Engineer: What surface of the target does the binder cover?

Analyst: A mostly helical, largely hydrophobic face of a putative Fis-like DNA-binding protein from Nevskiaceae. The effects on binding described here, like the structures, are computed rather than measured.

Engineer: The target sequence is: MDDYFSSLNGHAPAELYEMILGQIEPPLLRATLRYCDHNQSRAAEMLGLNRATLRKKLRQHRITAKPEH

The starting binder is: SSPEIRRARRQIKRFTKKAAAIFLRRVLENPGKSRDEVMAMVRRDIEAEVRGSDLLQQIGEAFLEAMDNMYKHNPVFKRLVAAEQAAIAAAQ

Backbone model:
């Protein structure tokens, strides 16, 4: 997709793209957690994140997650 | 990690980038269309991308809801879209 943004020839598409990416993260986190039956370790693996980073992102987006045991 | 987990990770990364590009392209290339019309196009494209994957289908539905909400309610997004559409039209 890097070629797509090059073809748009502008700074505005990059800003729009970043806004979209910022909005995609909460739904991505929620859907992946649901798929993993709220197992944060498994969800972090699927997203390519360590658990600490996942927990930080969940706090930032105010996404409720089940406690891990 | 297991082969299953590595495959899911690649699919999520590829889908995330492609979904964002799909949405942006449809919005920018259809200035005369309503939000409902543009979102119908985006939905069709996303549904094609997620076929055969329950995980990606769930992510895709959440993505569509989030994008529709941003398109409908975010004044900064709307302003940036209008400016870019005008720039595209001026360049033609």
């Amino acid at each position: 997709m890097d070629d797509y943004f090059s073809s748009l020839n502008g700074h505005a598409p990059a800003e729009l793209y970043e806004m979209i990416l910022g909005q995609i993260e909460p739904p991505l986190l929620r859907a992946t957690l649901r798929y993993c039956d709220h197992n944060q370790s498994r969800a972090a693996e699927m997203l390519g994140l360590n658990r600490a980073t996942l927990r930080k992102k969940l706090r930032q987006h105010r996404i409720t997650a089940k406690p891990e045991h | 990690s297991s082969p299953e987990i590595r495959r899911a990770r690649r699919q999520i990364k590829r889908f995330t980038k492609k979904a964002a590009a799909i949405f942006l392209r449809r919005v920018l290339e259809n200035p005369g269309k309503s939000r409902d019309e543009v979102m119908a196009m985006v939905r069709r494209d996303i549904e094609a991308e997620v076929r055969g994957s329950d995980l990606l289908q769930q992510i895709g539905e959440a993505f569509l809801e989030a994008m529709d909400n941003m398109y409908k309610h975010n004044p900064v997004f709307k302003r940036l879209v209008a400016a870019e559409q005008a720039a595209i039209a001026a360049a033609q």

How do they meet?

Analyst: Binder helices 1 and 3 lie along target I20, I24, P27 and L28 and reach Y35 and M46. Helix 4 covers target A12 through M19. Each variant is built on the incumbent, the best design so far, and compared with it. Substitutions always refer to the binder.

Engineer: What about A20->I/E84->M? The helix 1 alanine touches target Y17, and the helix 4 glutamate meets target A12 and P13.

Analyst: The pair is predicted to be damaging. The isoleucine reaches target Y17, I20, L21 and I24, and the methionine meets target Y4 and P13. However, binder I12 loses target L28 and L47, and binder L24 loses target Y17. The added bulk may disturb how helix 1 sits.

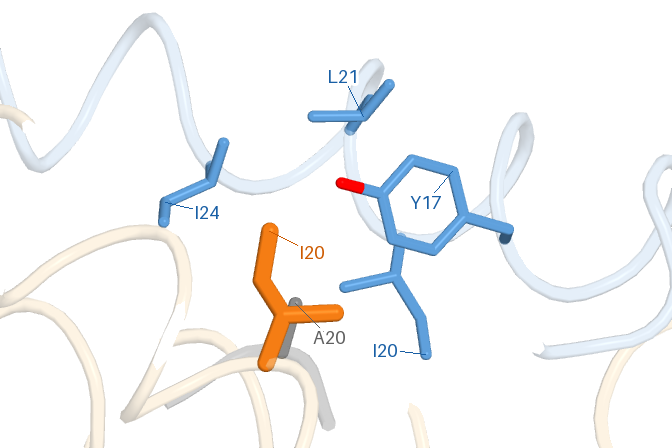
Binder A20->I near target Y17, I20, L21 and I24, with the old side chain gray, the new one orange and target residues blue. These views use one predicted model apiece and draw its polar contacts as dashes; some don't hold up in repeat predictions, and the text doesn't count them.

Engineer: And S1->P/N69->D? The terminal serine grazes target E45, while N69 in helix 3 has no lasting contact.

Analyst: These are predicted to be tolerated, with no real change, so the incumbent stays. Neither new residue engages the target, which probably explains it, although binder E84 loses target A12.

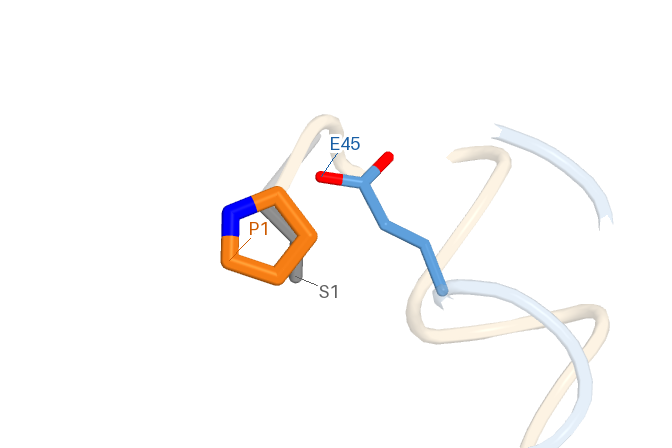
Binder S1->P beside target E45.

Engineer: Consider L55->G/F63->W/N74->T. In helix 3, L55 rests against target Y35 and M46, and F63 against target I24. The loop residue N74 brushes target M19.

Analyst: This variant is predicted to be severely damaging. No reliable bound arrangement emerges. Glycine removes a hydrophobic side chain and tryptophan may crowd the interface, but their effects cannot be separated.

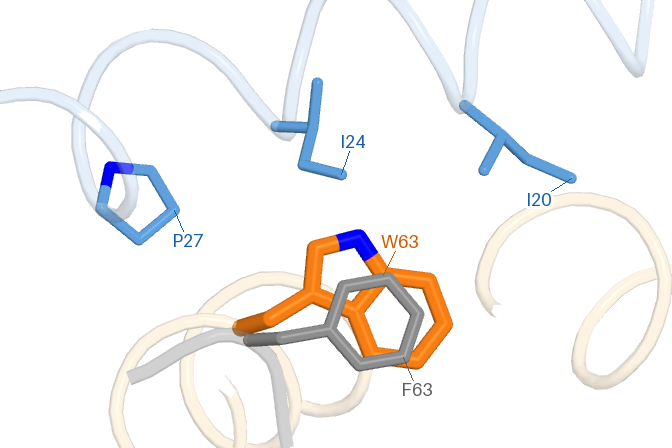
Binder F63->W with target I20, I24 and P27.

Engineer: How does F23->S/R25->Y/M70->N fare? In helix 1, F23 touches target I20 and R25 has no regular partner. M70 in helix 3 meets target I20 and Q23.

Analyst: It is predicted to be damaging. The tyrosine finds target M1 and Y4, and the serine still touches target I20, but the asparagine keeps only target Q23. Other contacts shift both ways. Placing two small polar groups around a hydrophobic target residue is a plausible cost.

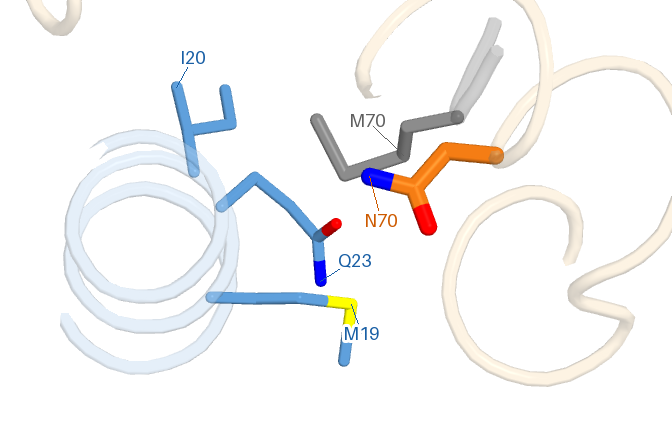
Binder M70->N with target M19, I20 and Q23.

Engineer: Take A62->I/A66->L/F77->K. Both helix 3 alanines face target P27, and F77 in helix 4 covers target L16 and M19.

Analyst: Together they are predicted to be very damaging, and the binder has no dependable placement. Lysine would bring a charge onto a hydrophobic patch, and the larger helix 3 residues might also clash.

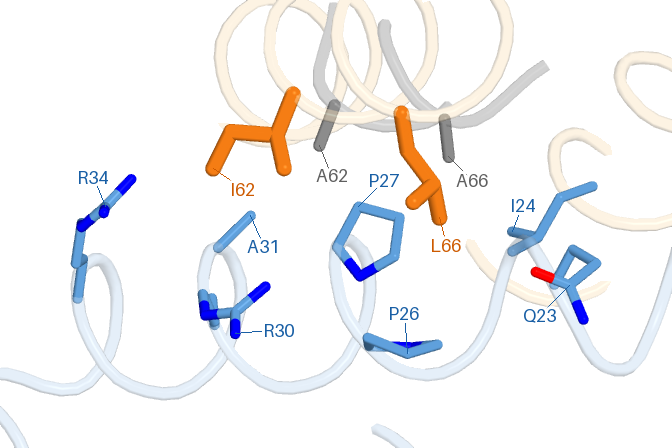
Binder A62->I and A66->L with target Q23, I24, P26, P27, R30, A31 and R34.

Engineer: What of F15->L/M67->F? F15 in helix 1 makes no regular target contact, and M67 in helix 3 meets target I20 and Q23.

Analyst: This pair is predicted to be advantageous and becomes the incumbent. The new phenylalanine lies against target I20 and I24, while the leucine stays off the target. Binder F63 gains target L28 and binder F77 gains target I20, though some contacts with target A31, M46 and L47 go. An aromatic ring may fill the hydrophobic center better, but the leucine could contribute through the binder's own packing.

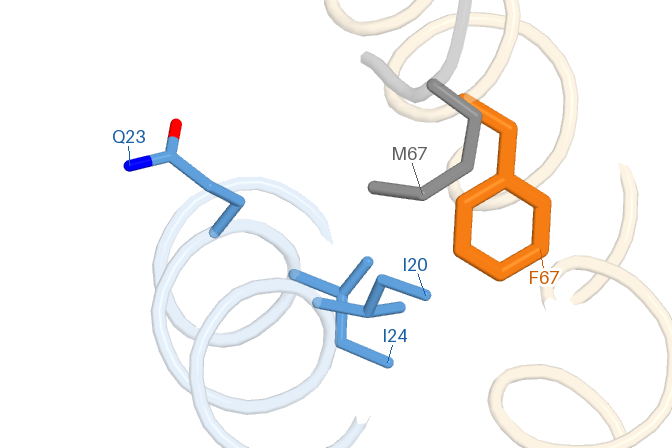
Binder M67->F with target I20, Q23 and I24.

Engineer: And R9->G/I59->N/A62->V? R9 in helix 1 hydrogen-bonds to the backbone of target E45 and touches target M46 and G48. I59 in helix 3 meets target L28, and A62 meets target P27.

Analyst: The combination is predicted to be damaging. Glycine and asparagine only skim target M46 and L28 respectively, while valine keeps target P27. A new salt bridge from binder R6 to target E45 apparently cannot offset the lost hydrogen bond and weaker packing.

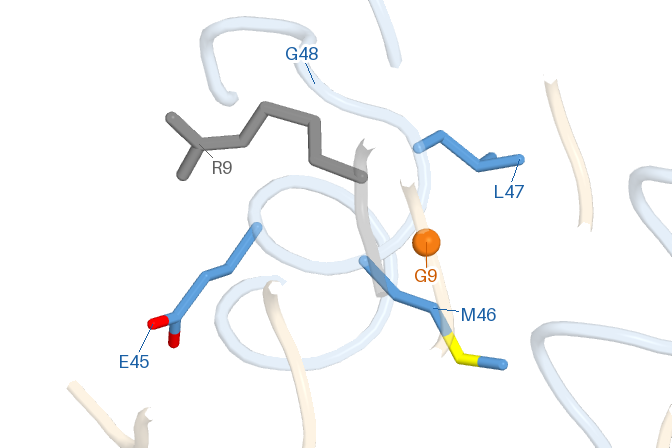
Binder R9->G with target E45, M46, L47 and G48.

Engineer: Suppose we take A20->V/V50->T/E84->S. The alanine now touches target Y17, I20 and L21, V50 in helix 2 is off the interface, and E84 meets target P13.

Analyst: That is predicted to be advantageous, and all three substitutions carry forward in the new incumbent. Valine contacts target Y17, I20 and I24. Serine keeps target P13 and hydrogen-bonds to the backbone of target A12, while threonine stays away from the target. Binder A21 and L28 also gain target F5 and L16 respectively. Valine may fit where the larger isoleucine did not, but the new hydrogen bond could equally explain the gain.

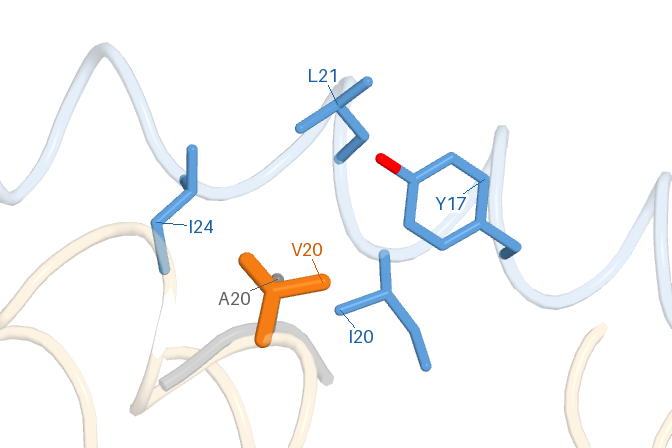
Binder A20->V with target Y17, I20, L21 and I24.

Engineer: What happens with A21->G/L55->F? A21 in helix 1 touches target F5, and L55 sits against target Y35 and M46.

Analyst: These substitutions are predicted to be damaging. Phenylalanine keeps the leucine's partners and adds target T32, but glycine loses target F5. Glycine also tends to destabilize helices, so either change could be responsible.

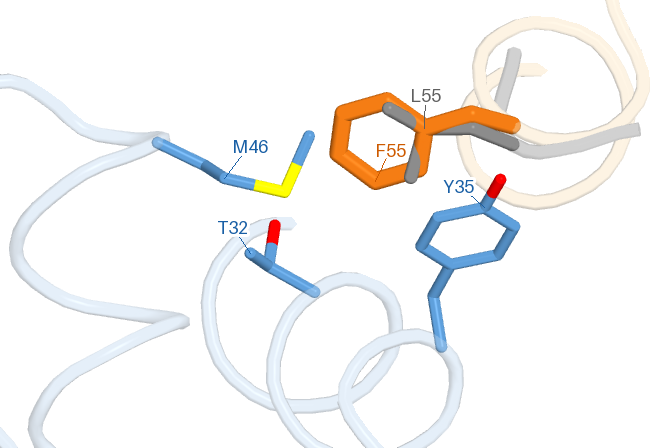
Binder L55->F with target T32, Y35 and M46.

Engineer: How about Q58->M/F77->L/L80->V? Q58 in helix 3 brushes target A31 and Y35. In helix 4, F77 covers target L16, M19 and I20, and L80 covers target A12, E15, L16 and M19.

Analyst: The set is predicted to be tolerated, leaving the incumbent in place. The binder shifts, with the leucine retaining only target M19 and the valine only target L16. Methionine settles against target R34 and Y35, perhaps compensating for the thinner coverage.

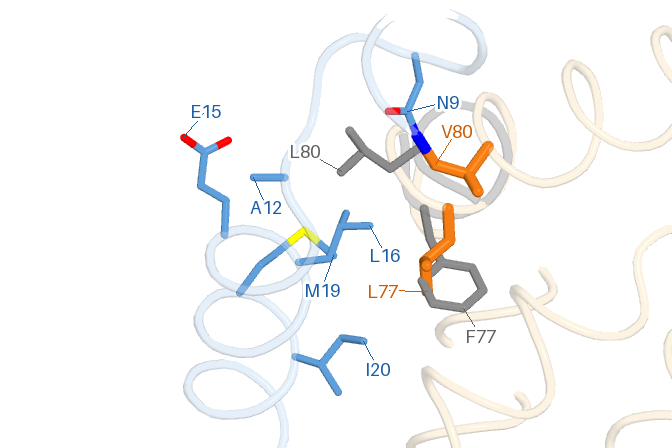
Binder F77->L and L80->V with target N9, A12, E15, L16, M19 and I20.

Engineer: Consider I5->F/Q58->E/I59->T. I5 in helix 1 lies against target E45 and M46, Q58 grazes target A31 and Y35, and I59 meets target L28.

Analyst: The variant is predicted to be strongly damaging. Phenylalanine adds target R42, but glutamate and threonine make only glancing contacts. As with the earlier asparagine, a polar residue at binder position 59 may cover target L28 poorly, although neither is isolated.

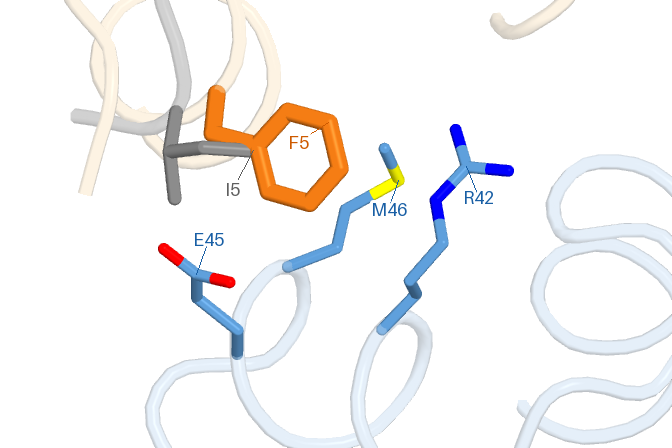
Binder I5->F with target R42, E45 and M46.

Engineer: And L55->M/F63->K? The leucine meets target Y35 and M46, and F63 now spans target I24, P27 and L28.

Analyst: This is predicted to be heavily damaging. Methionine preserves the leucine's contacts, whereas lysine hardly reaches target I24 and L28, and binder T16 loses target I24. Exchanging a ring for a charge on this hydrophobic surface is the likelier cause.

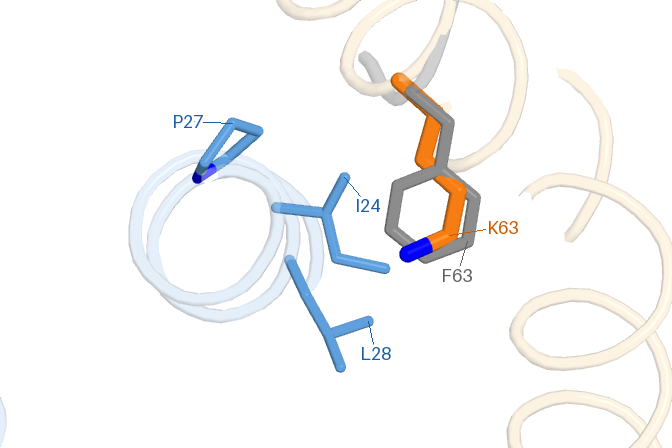
Binder F63->K with target I24, P27 and L28.

Engineer: What about L28->V/L55->F/A83->Y? Binder L28 in helix 1 touches target L16, L55 meets target Y35 and M46, and A83 in helix 4 skims target A12.

Analyst: They are predicted to be damaging. Phenylalanine again adds target T32, but valine nearly loses target L16. Tyrosine lies against target A12, while binder S84 loses its hydrogen bond and its contact with target P13. The tyrosine may be displacing its neighbor.

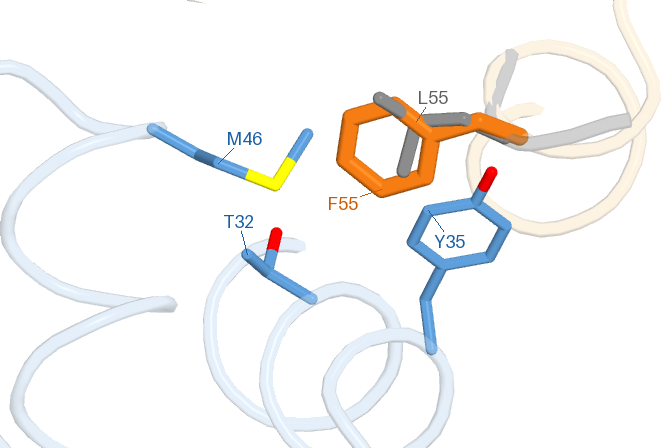
Binder L55->F with target T32, Y35 and M46.

Engineer: Take L28->Y/L55->P/S84->T. Binder L28 meets target L16, L55 meets target Y35 and M46, and S84 bonds to target A12 and touches target P13.

Analyst: The result is predicted to be markedly damaging. Tyrosine reaches target A12 and L16, but proline loses target M46, and threonine merely brushes target H11. Binder T16 and V20 both lose target I24. Proline may distort helix 3, compounding the missing hydrogen bond.

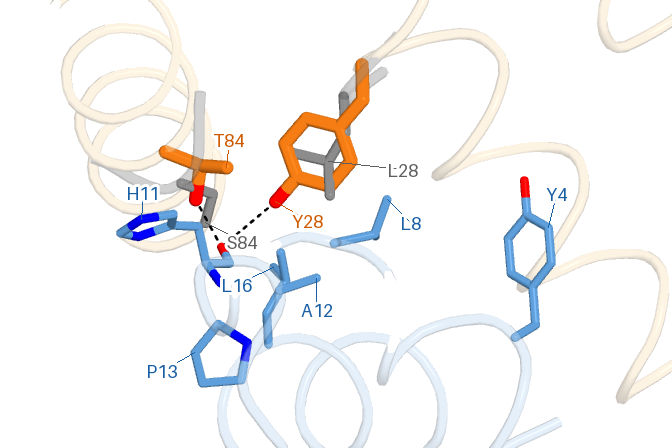
Binder L28->Y and S84->T with target Y4, L8, H11, A12, P13 and L16.

Engineer: How does I12->D/V20->Y do? In helix 1, I12 touches target M46, and V20 sits among target Y17, I20 and I24.

Analyst: It is predicted to be severely damaging, with no trustworthy complex. Aspartate would put a charge against methionine, and tyrosine may be too large for the valine's space. Either could suffice.

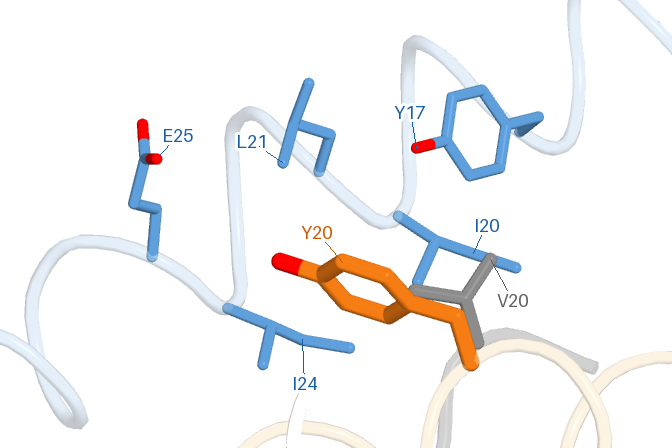
Binder V20->Y with target Y17, I20, L21, I24 and E25.

Engineer: And I5->V/A66->L? I5 meets target E45 and M46, and A66 faces target P27.

Analyst: This pair is predicted to be tolerated, with no clear gain, so it is not carried forward. Valine keeps only target E45, while leucine spreads across target Q23, I24 and P27. Position 66 evidently has room, which points toward A62->I or F77->K in the earlier variant containing this leucine.

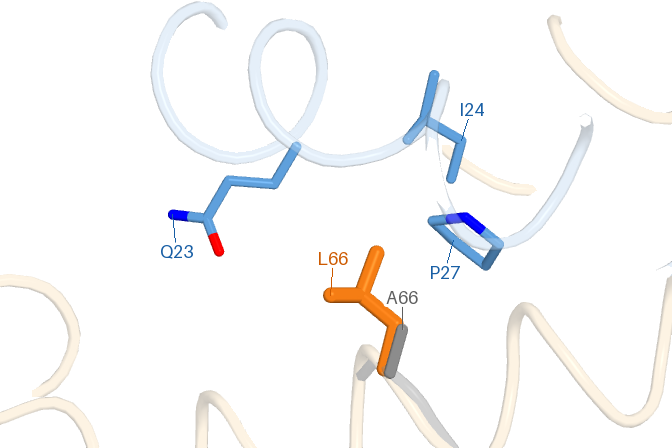
Binder A66->L with target Q23, I24 and P27.

Engineer: What of T16->Y/F23->A/M70->Q? T16 in helix 1 touches target I24, F23 touches target I20, and M70 covers target M19, I20 and Q23.

Analyst: These are predicted to be very damaging. Tyrosine makes broad contact and hydrogen-bonds to the backbone of target L21, and glutamine bonds to target Q23. But alanine leaves target I20, and binder F63 loses target P27 and L28. The new hydrogen bonds seem not to repay the disrupted hydrophobic packing.

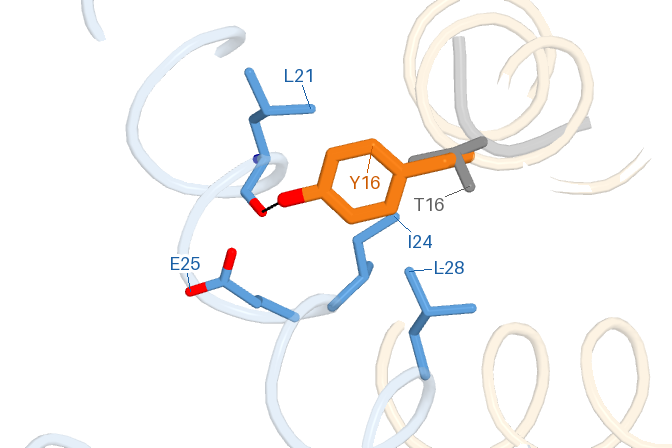
Binder T16->Y with target L21, I24, E25 and L28.

Engineer: Which design comes out best overall?

Analyst: The one carrying F15->L/A20->V/V50->T/M67->F/E84->S. It is predicted to be far better than the start, with a confidently modelled interface.

Its sequence is: SSPEIRRARRQIKRLTKKAVAIFLRRVLENPGKSRDEVMAMVRRDIEAETRGSDLLQQIGEAFLEAFDNMYKHNPVFKRLVAASQAAIAAAQ

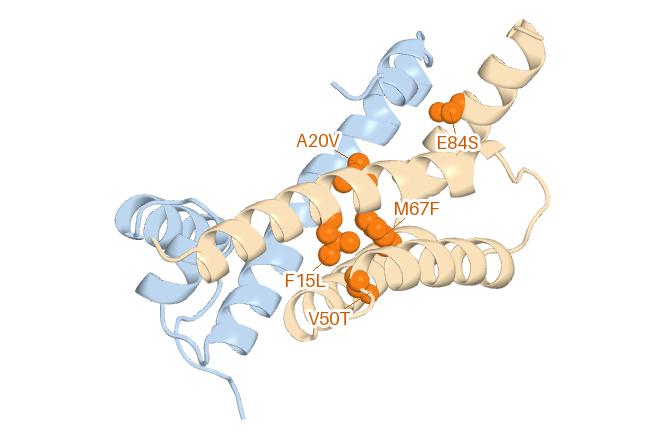
The final complex, with the target pale blue, the binder pale orange and side chains that differ from the start as orange spheres.

Engineer: So what does this target want from a binder?

Analyst: The predictions favor continuous hydrophobic cover from target L16 to L28, though the substitutions come in groups, so individual preferences are inferences. On the binder, that means phenylalanine at 63 and 67, a modest valine at 20, and nonpolar side chains at 23, 24, 28, 59, 70, 77 and 80. Toward the ends, binder I12 and L55 cover target M46, while binder R9 and S84 hydrogen-bond to the backbone of target E45 and A12.

Binder positions 66, 77 and 80 appear to allow some change in hydrophobic size. The predictions disfavor charges at 12, 63 and 77, polar replacements at 23, 59 and 70, glycine or proline in the contacting helices, and bulky rings at 16 and 20. Extra contacts alone do not make a better design when the central packing suffers.